Designing a minibinder against a DUF2007 domain

The binder covers a patch of a DUF2007 domain-containing protein from Alphaproteobacteria, where a helix bearing an exposed tryptophan adjoins acidic and leucine-rich stretches. The binder has 93 residues and initially meets this surface with its first and third helices. All structures here are computed, so every effect on binding is a prediction rather than a measurement.

Target sequence: MVELVSTDDPVLLSWLMAQLADAEIGAVVFDSHTTALLPGTLGLIQSRVMVGDDDLDAARRILAQAGATP

Starting binder: PSDKEELLETFKILRKLRKELKEAAKEGEENPEEYKEVLEELEEEVEEEYEKAKEIDVDESQEKLKETFLSHFRKLQESIEEAKAEVKELLEQ

Each variant is compared with the parent, the best design so far. Swaps always occur in the binder.

1. What follows from swapping Phe11 to Trp, Arg18 to His, Leu65 to Ser and His72 to Ser? On the target, Phe11 rests against Val11, Leu12, Trp15 and Ala66, Arg18 hydrogen-bonds to the Asp8 backbone, Leu65 covers Trp15 and Ala18, and His72 hydrogen-bonds to Ser14. The variant ranks far worse, with no reliable placement on the target. Disturbing so many contacts at once may be too much, but no single swap can be blamed.

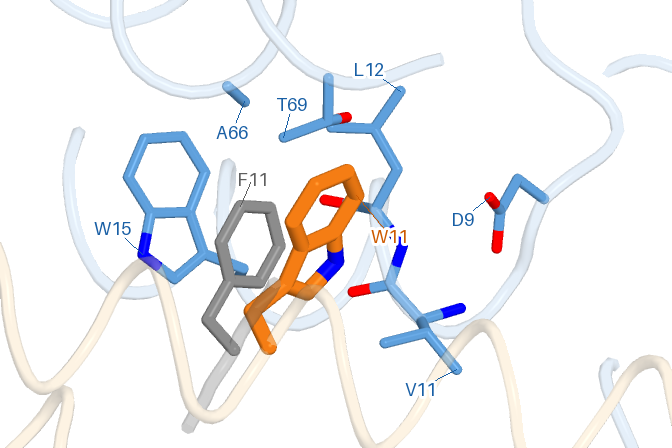
Binder Phe11 to Trp, with the old side chain gray, the new one orange, and target residues including Val11, Leu12 and Trp15 blue. Here and below, any dashes link polar atoms that lie close in one sampled model; some don't hold up in repeat predictions, and the text doesn't count them.

2. How does the binder fare with Leu14 to Ile and Leu65 to Val? Leu14, in the first helix, touches target Val11, while Leu65, in the third, meets target Trp15 and Ala18. Again the ranking is far worse and the bound arrangement uncertain. Both replacements branch near the backbone, which suits helices less well, and valine also shortens the reach.

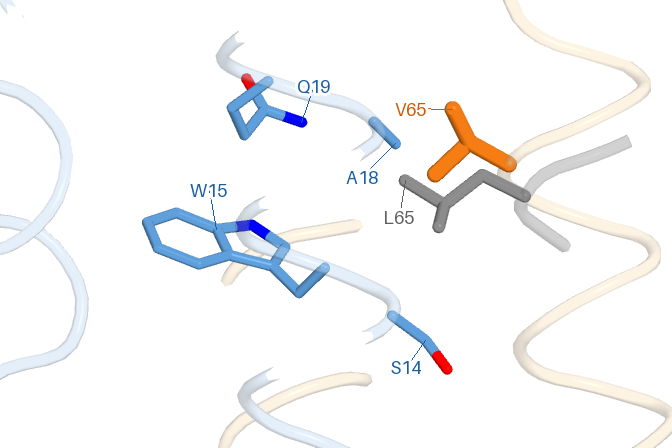
Binder Leu65 to Val beside target Trp15 and Ala18.

3. What about Lys22 to Ile with Lys75 to Thr? Lys22 forms a salt bridge with target Asp8 and touches target Leu42, whereas Lys75 has no lasting partner. This variant ranks better and becomes the parent. Ile22 settles against target Leu38, and Thr75 makes no stable contact. Binder Arg18 takes over the bridge to Asp8, and binder Glu86 gains a hydrogen bond to the target's Gly40 backbone. The pair plausibly adds hydrophobic contact while keeping the aspartate paired.

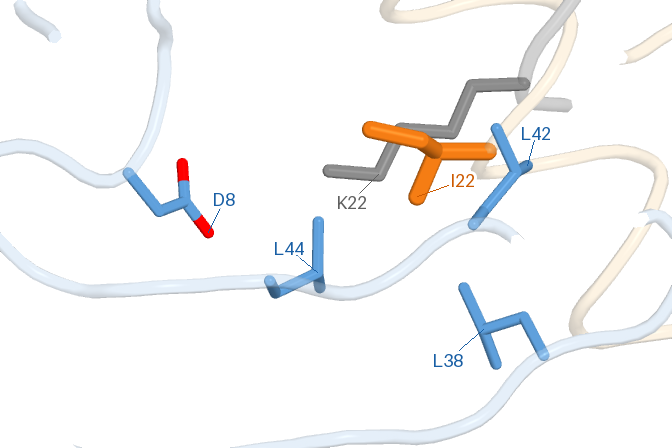
Binder Lys22 to Ile near target Asp8, Leu38, Leu42 and Leu44.

4. What do Leu21 to Tyr and Tyr35 to Phe bring? Leu21 lies against target Leu42, and Tyr35, in the second helix, grazes target Pro39. The pair ranks better, and both swaps are kept. Tyr21 retains the Leu42 contact and hydrogen-bonds to the Pro39 backbone, while Phe35 packs against that proline. A closer fit to this loop seems to outweigh binder Arg18 losing its bridge to target Asp8 and its contact with Asp9.

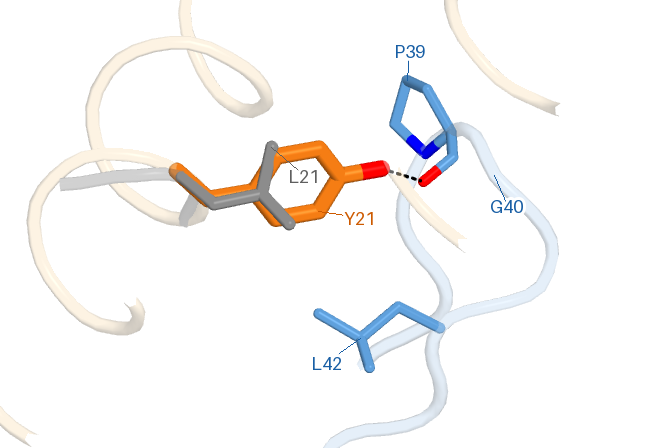
Binder Leu21 to Tyr beside target Pro39, Gly40 and Leu42.

5. Where do Arg15 to His and Glu86 to Asn lead? Arg15 bridges to target Asp9, lies along Val11 and Leu12, and hydrogen-bonds to the Ala68 backbone. Glu86 bonds to the target's Gly40 backbone. The result ranks far worse. His15 hydrogen-bonds to Asp9 and touches target Thr69, but the salt bridge is gone, and Asn86 loses its partner. New contacts elsewhere apparently cannot compensate for the two shorter, largely uncharged side chains.

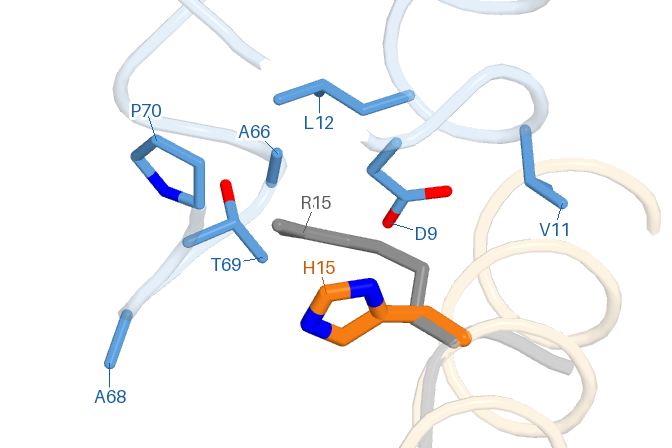
Binder Arg15 to His near target Asp9, Val11, Leu12 and Thr69.

6. What happens with Leu8 to Phe, Leu17 to Met, Ser79 to Ala and Ala85 to Val? Leu8 touches target Trp15, Ser79 hydrogen-bonds to the target's Gly40 backbone, and the other two have no regular partners. The variant ranks better, so all four carry forward. Phe8 sits against Trp15 and Ala79 against target Leu42, while Met17 and Val85 remain uninvolved. Binder Leu65 shifts from Trp15 to target Ala18, and His72 gains a bond to the target's Pro10 backbone. Improved nonpolar packing may explain the gain, though the credit cannot be divided.

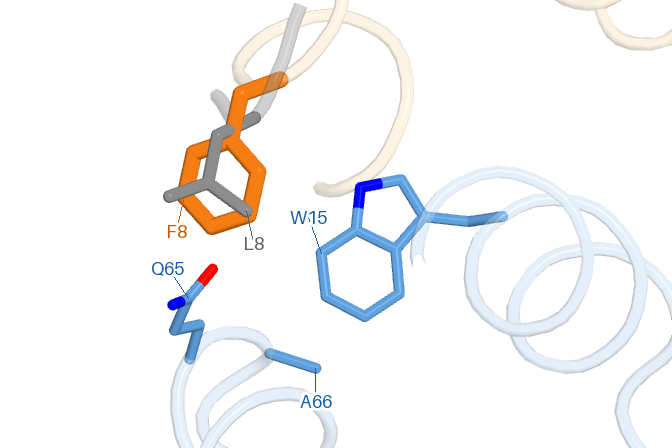
Binder Leu8 to Phe beside target Trp15, Gln65 and Ala66.

7. How do Arg15 to Lys and Glu82 to Ala compare? Arg15 still meets target Asp9, Val11 and Leu12, and now bonds to the Thr69 backbone. Glu82 lies over target Gly40 and hydrogen-bonds to Thr41. Together the swaps rank worse. Lys15 keeps only the Val11 contact and Ala82 only Gly40. Positive charge alone seems a poor substitute for arginine's branched tip, though the lost Thr41 bond may also matter.

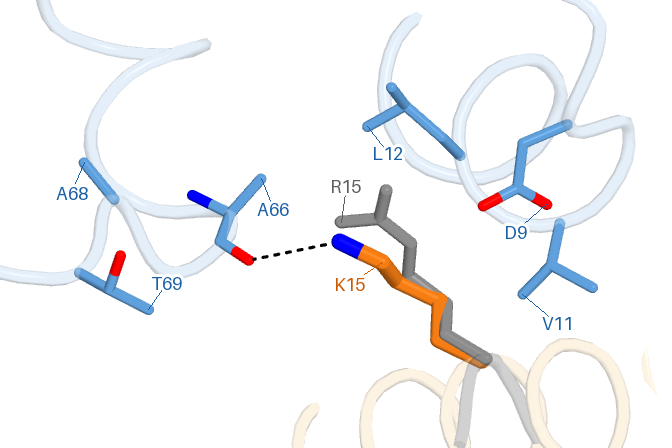
Binder Arg15 to Lys near target Asp9, Val11 and Thr69.

8. What comes of Arg15 to Thr with Ile22 to Lys? Arg15 spans target Asp9 and Thr69, and Ile22 now nestles against target Leu38 and Leu44. The parent stays, as this variant ranks far worse. Thr15 just brushes Asp9 and Val11, and Lys22 keeps only Leu38. Binder contacts with target Pro39 also slip, suggesting a looser fit in both regions.

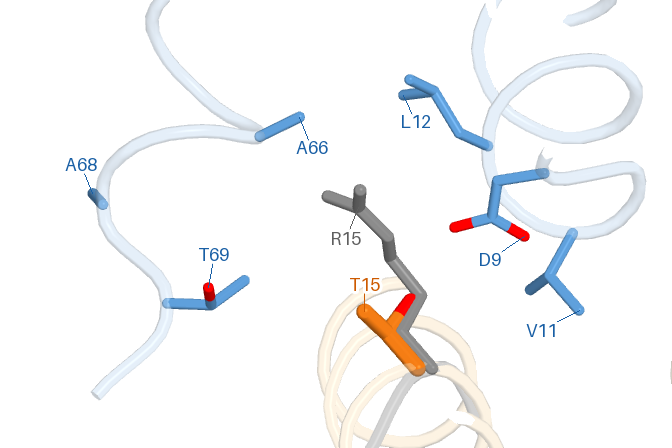
Binder Arg15 to Thr near target Asp9, Val11 and Leu12.

9. What is the effect of Lys26 to Asn and Ala83 to Gly? Lys26 skims target Leu38, and Ala83 presses on target Pro39. This one ranks worse. Asn26 is as marginal as the lysine, but Gly83 loses the proline, as does binder Ala25. Glycine is the likelier cause, since it removes a packing methyl group and tends to loosen helices.

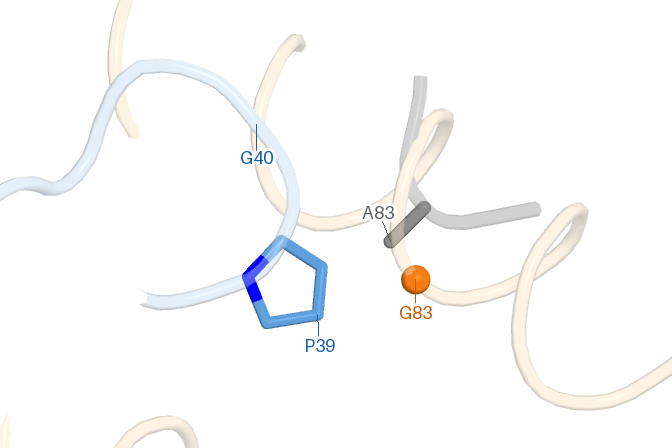
Binder Ala83 to Gly beside target Pro39 and Gly40.

10. How about Arg18 to Gln with Glu86 to Asp? Arg18 bonds to the target's Asp8 backbone and touches Pro10, while Glu86 bonds to the target's Gly40 backbone. A far worse ranking follows. Gln18 keeps Pro10 but bonds to target Asp9 instead, and Asp86 has no stable partner. Binder His72 and Glu82 also lose hydrogen bonds, so the shorter side chains may unsettle the wider interface.

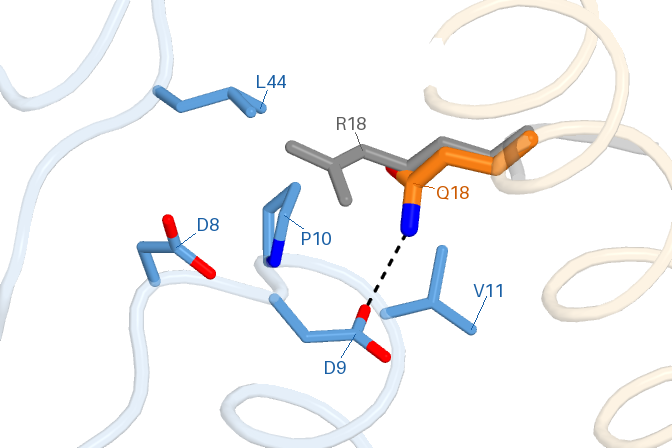
Binder Arg18 to Gln near target Asp8, Asp9 and Pro10.

11. And if Glu86 to Asp comes with Lys19 to Ile? Lys19 lightly touches target Asp9 and Thr69, and Glu86 has its bond to target Gly40. The variant ranks worse. Ile19 makes no lasting contact, and Asp86, one carbon shorter than glutamate, only grazes Gly40. Reach probably matters here, and the milder drop hints that Gln18 added to the previous loss.

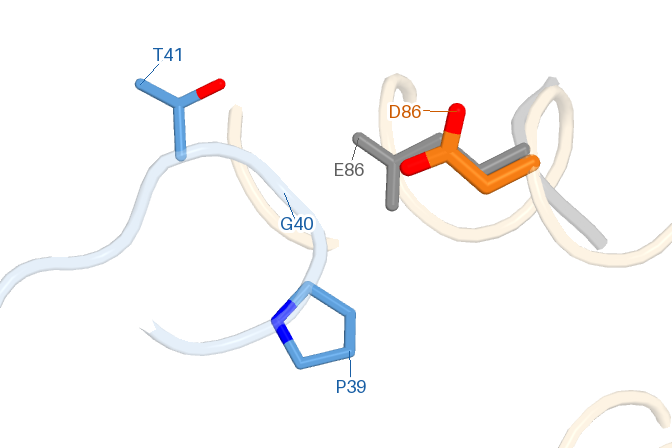
Binder Glu86 to Asp beside target Pro39, Gly40 and Thr41.

12. What results from Leu14 to Met, Ala25 to Gln, Phe69 to Ser and Glu82 to Thr? These positions touch target Val11, Pro39, Trp15 and the Gly40–Thr41 pair, respectively. The combination ranks far worse. Met14 keeps Val11 and Gln25 bonds to the Gly40 backbone, but Ser69 and Thr82 lose their partners. Binder Tyr21 switches its bond to Gly40, and Phe11 loses target Leu12 and Ala66. Uncovering the tryptophan and crowding the loop are both plausible costs.

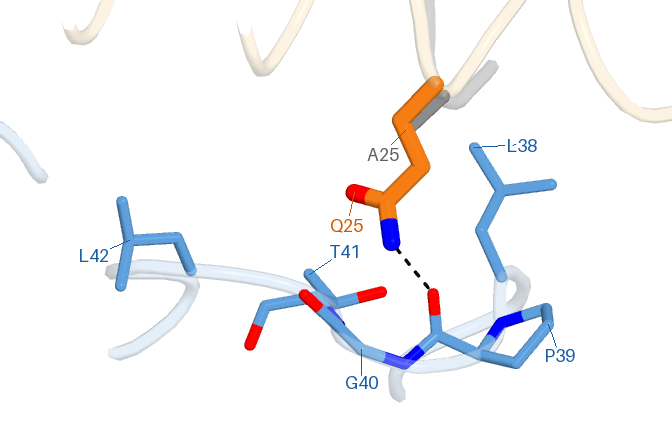
Binder Ala25 to Gln near target Pro39, Gly40 and Leu42.

13. What do Lys26 to Glu and Val85 to Ala do? Lys26 sits at the fringe of target Leu38, and Val85 has no regular target contact. The ranking is essentially unchanged, and the parent is retained. Glu26 still only skims Leu38, and Ala85 stays uninvolved. These positions appear permissive, even to a charge reversal at 26.

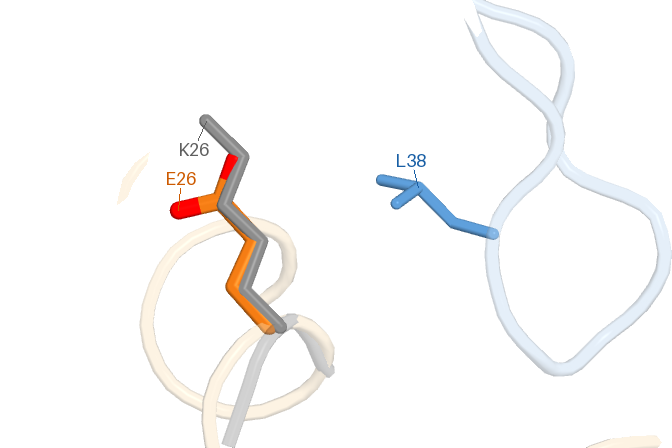
Binder Lys26 to Glu beside target Leu38.

14. How does Leu14 to Ile fare alongside Glu82 to Asn? Leu14 meets target Val11, and Glu82 meets target Gly40 and Thr41. The variant ranks about level with the parent, which stays. Ile14 keeps Val11, and Asn82 trades the Thr41 bond for one to the Gly40 backbone, perhaps an even exchange, though binder Ala83 loses target Pro39. Tolerance of Ile14 here points toward Val65 as the trouble in variant 2, although the parents differ.

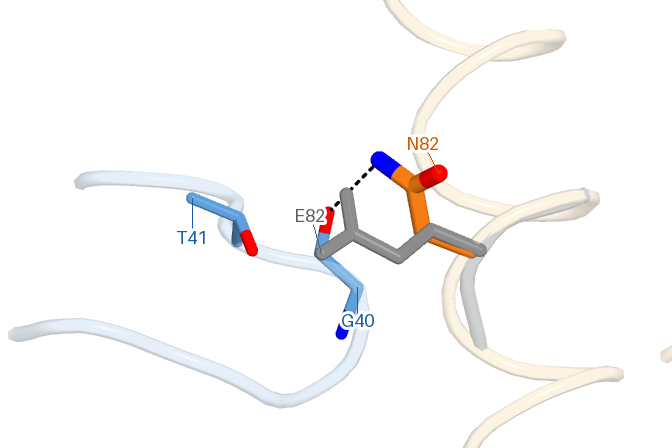
Binder Glu82 to Asn beside target Gly40 and Thr41.

15. What follows from Phe8 to Trp, Arg15 to Gly, Ile22 to Gly and Lys26 to Asp? On the target, Phe8 touches Trp15, Arg15 bridges to Asp9, Ile22 covers Leu38 and Leu44, and Lys26 brushes Leu38. This variant ranks far worse, and no dependable complex emerges. The glycines strip away two interface side chains and may destabilize the first helix, obscuring any effect of the other swaps.

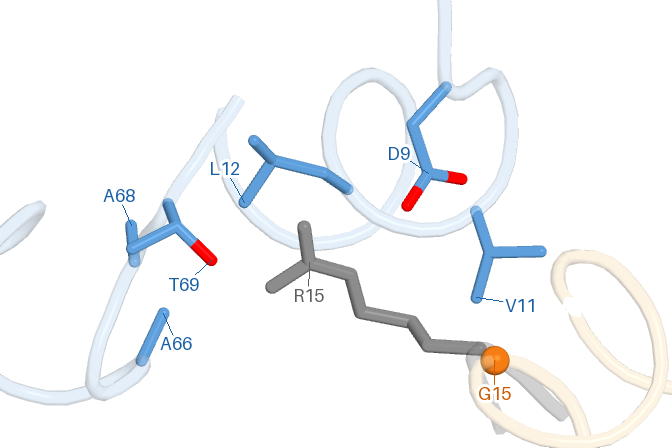
Binder Arg15 to Gly, overlaid on the parent's pose, near target Asp9, Val11 and Leu12.

16. What about Phe11 to Met with Tyr21 to Val? Phe11 sits among target Val11, Leu12, Trp15 and Ala66, while Tyr21 engages target Pro39 and Leu42. Far worse is how this pair ranks. Met11 keeps all but Leu12, yet Val21 loses both partners, and neighboring Ile22 and Ala25 let go of the target too. That pattern implicates the missing tyrosine, without clearing methionine.

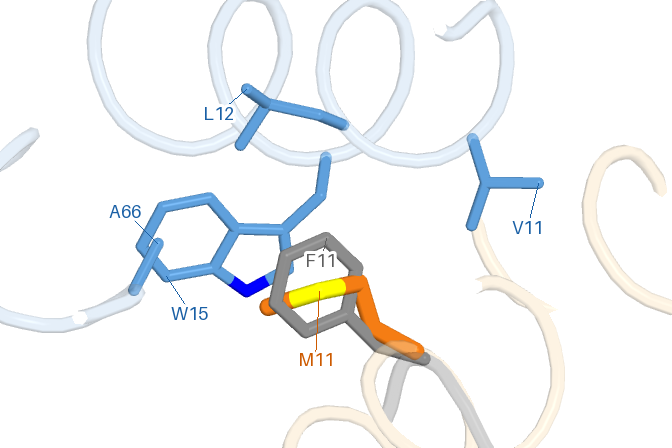
Binder Phe11 to Met among target Val11, Leu12, Trp15 and Ala66.

17. Where do Glu82 to Ala and Ala83 to Ser leave the design? Glu82 touches target Gly40 and bonds to Thr41, and Ala83 rests on target Pro39. The variant ranks worse. Ala82 keeps Gly40 but has no side-chain group for hydrogen bonding, while Ser83 hardly meets Pro39. Binder Ala25 and Phe35 also lose the proline, suggesting that a polar hydroxyl fits poorly in this nonpolar cluster.

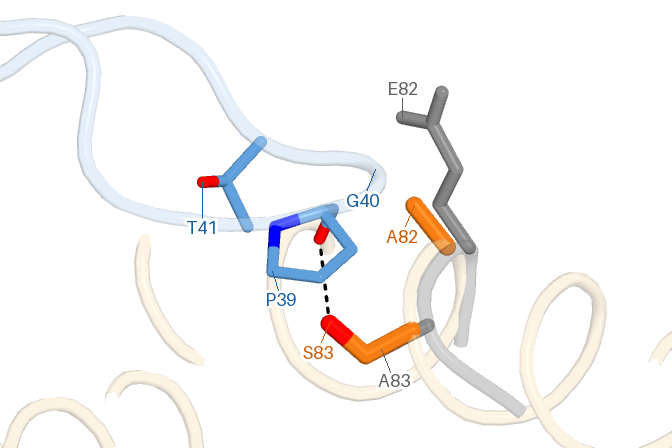
Binder Glu82 to Ala and Ala83 to Ser beside target Pro39, Gly40 and Thr41.

The best design overall is variant 6, which also carries the swaps from variants 3 and 4. It ranks far better than the start, and its interface is predicted with confidence.

Final binder: PSDKEELFETFKILRKMRKEYIEAAKEGEENPEEFKEVLEELEEEVEEEYEKAKEIDVDESQEKLKETFLSHFRTLQEAIEEAKVEVKELLEQ

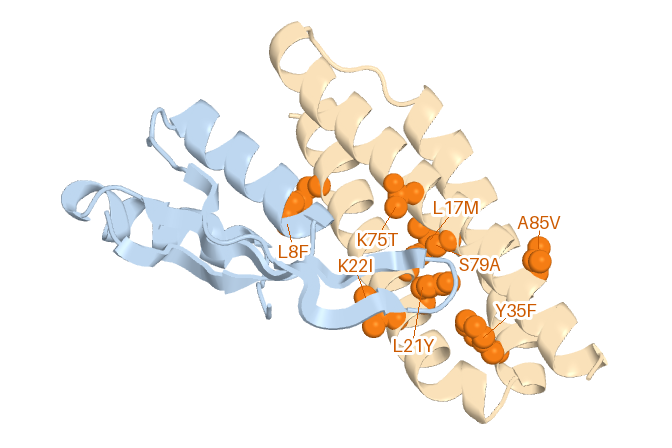
The final complex, with the target pale blue, the binder pale orange, and side chains changed from the start as orange spheres.

The predictions favor a binder that engages three parts of this target, although the swaps come in groups and individual roles remain inferences. Around target Val11 and Trp15, they favor large hydrophobic side chains: binder Phe8, Phe11 and Phe69, flanked by Leu65 and by leucine or isoleucine at 14, with His72 bonding to target Pro10 and Ser14. At target Asp8 and Asp9, they favor the long reach of binder Arg18 and Arg15.

Along the target's stretch from Leu38 to Leu44, they favor binder Tyr21, Ile22 and Phe35, with compact alanines at 25, 79 and 83. Glutamate or asparagine at 82 and glutamate at 86 supply hydrogen bonds there, while positions 26 and 85 allow some freedom. The changes to avoid, by these predictions, are shortening the arginines, Glu86 or Leu65, removing interface aromatics, and putting glycine or serine where a nonpolar side chain meets the target.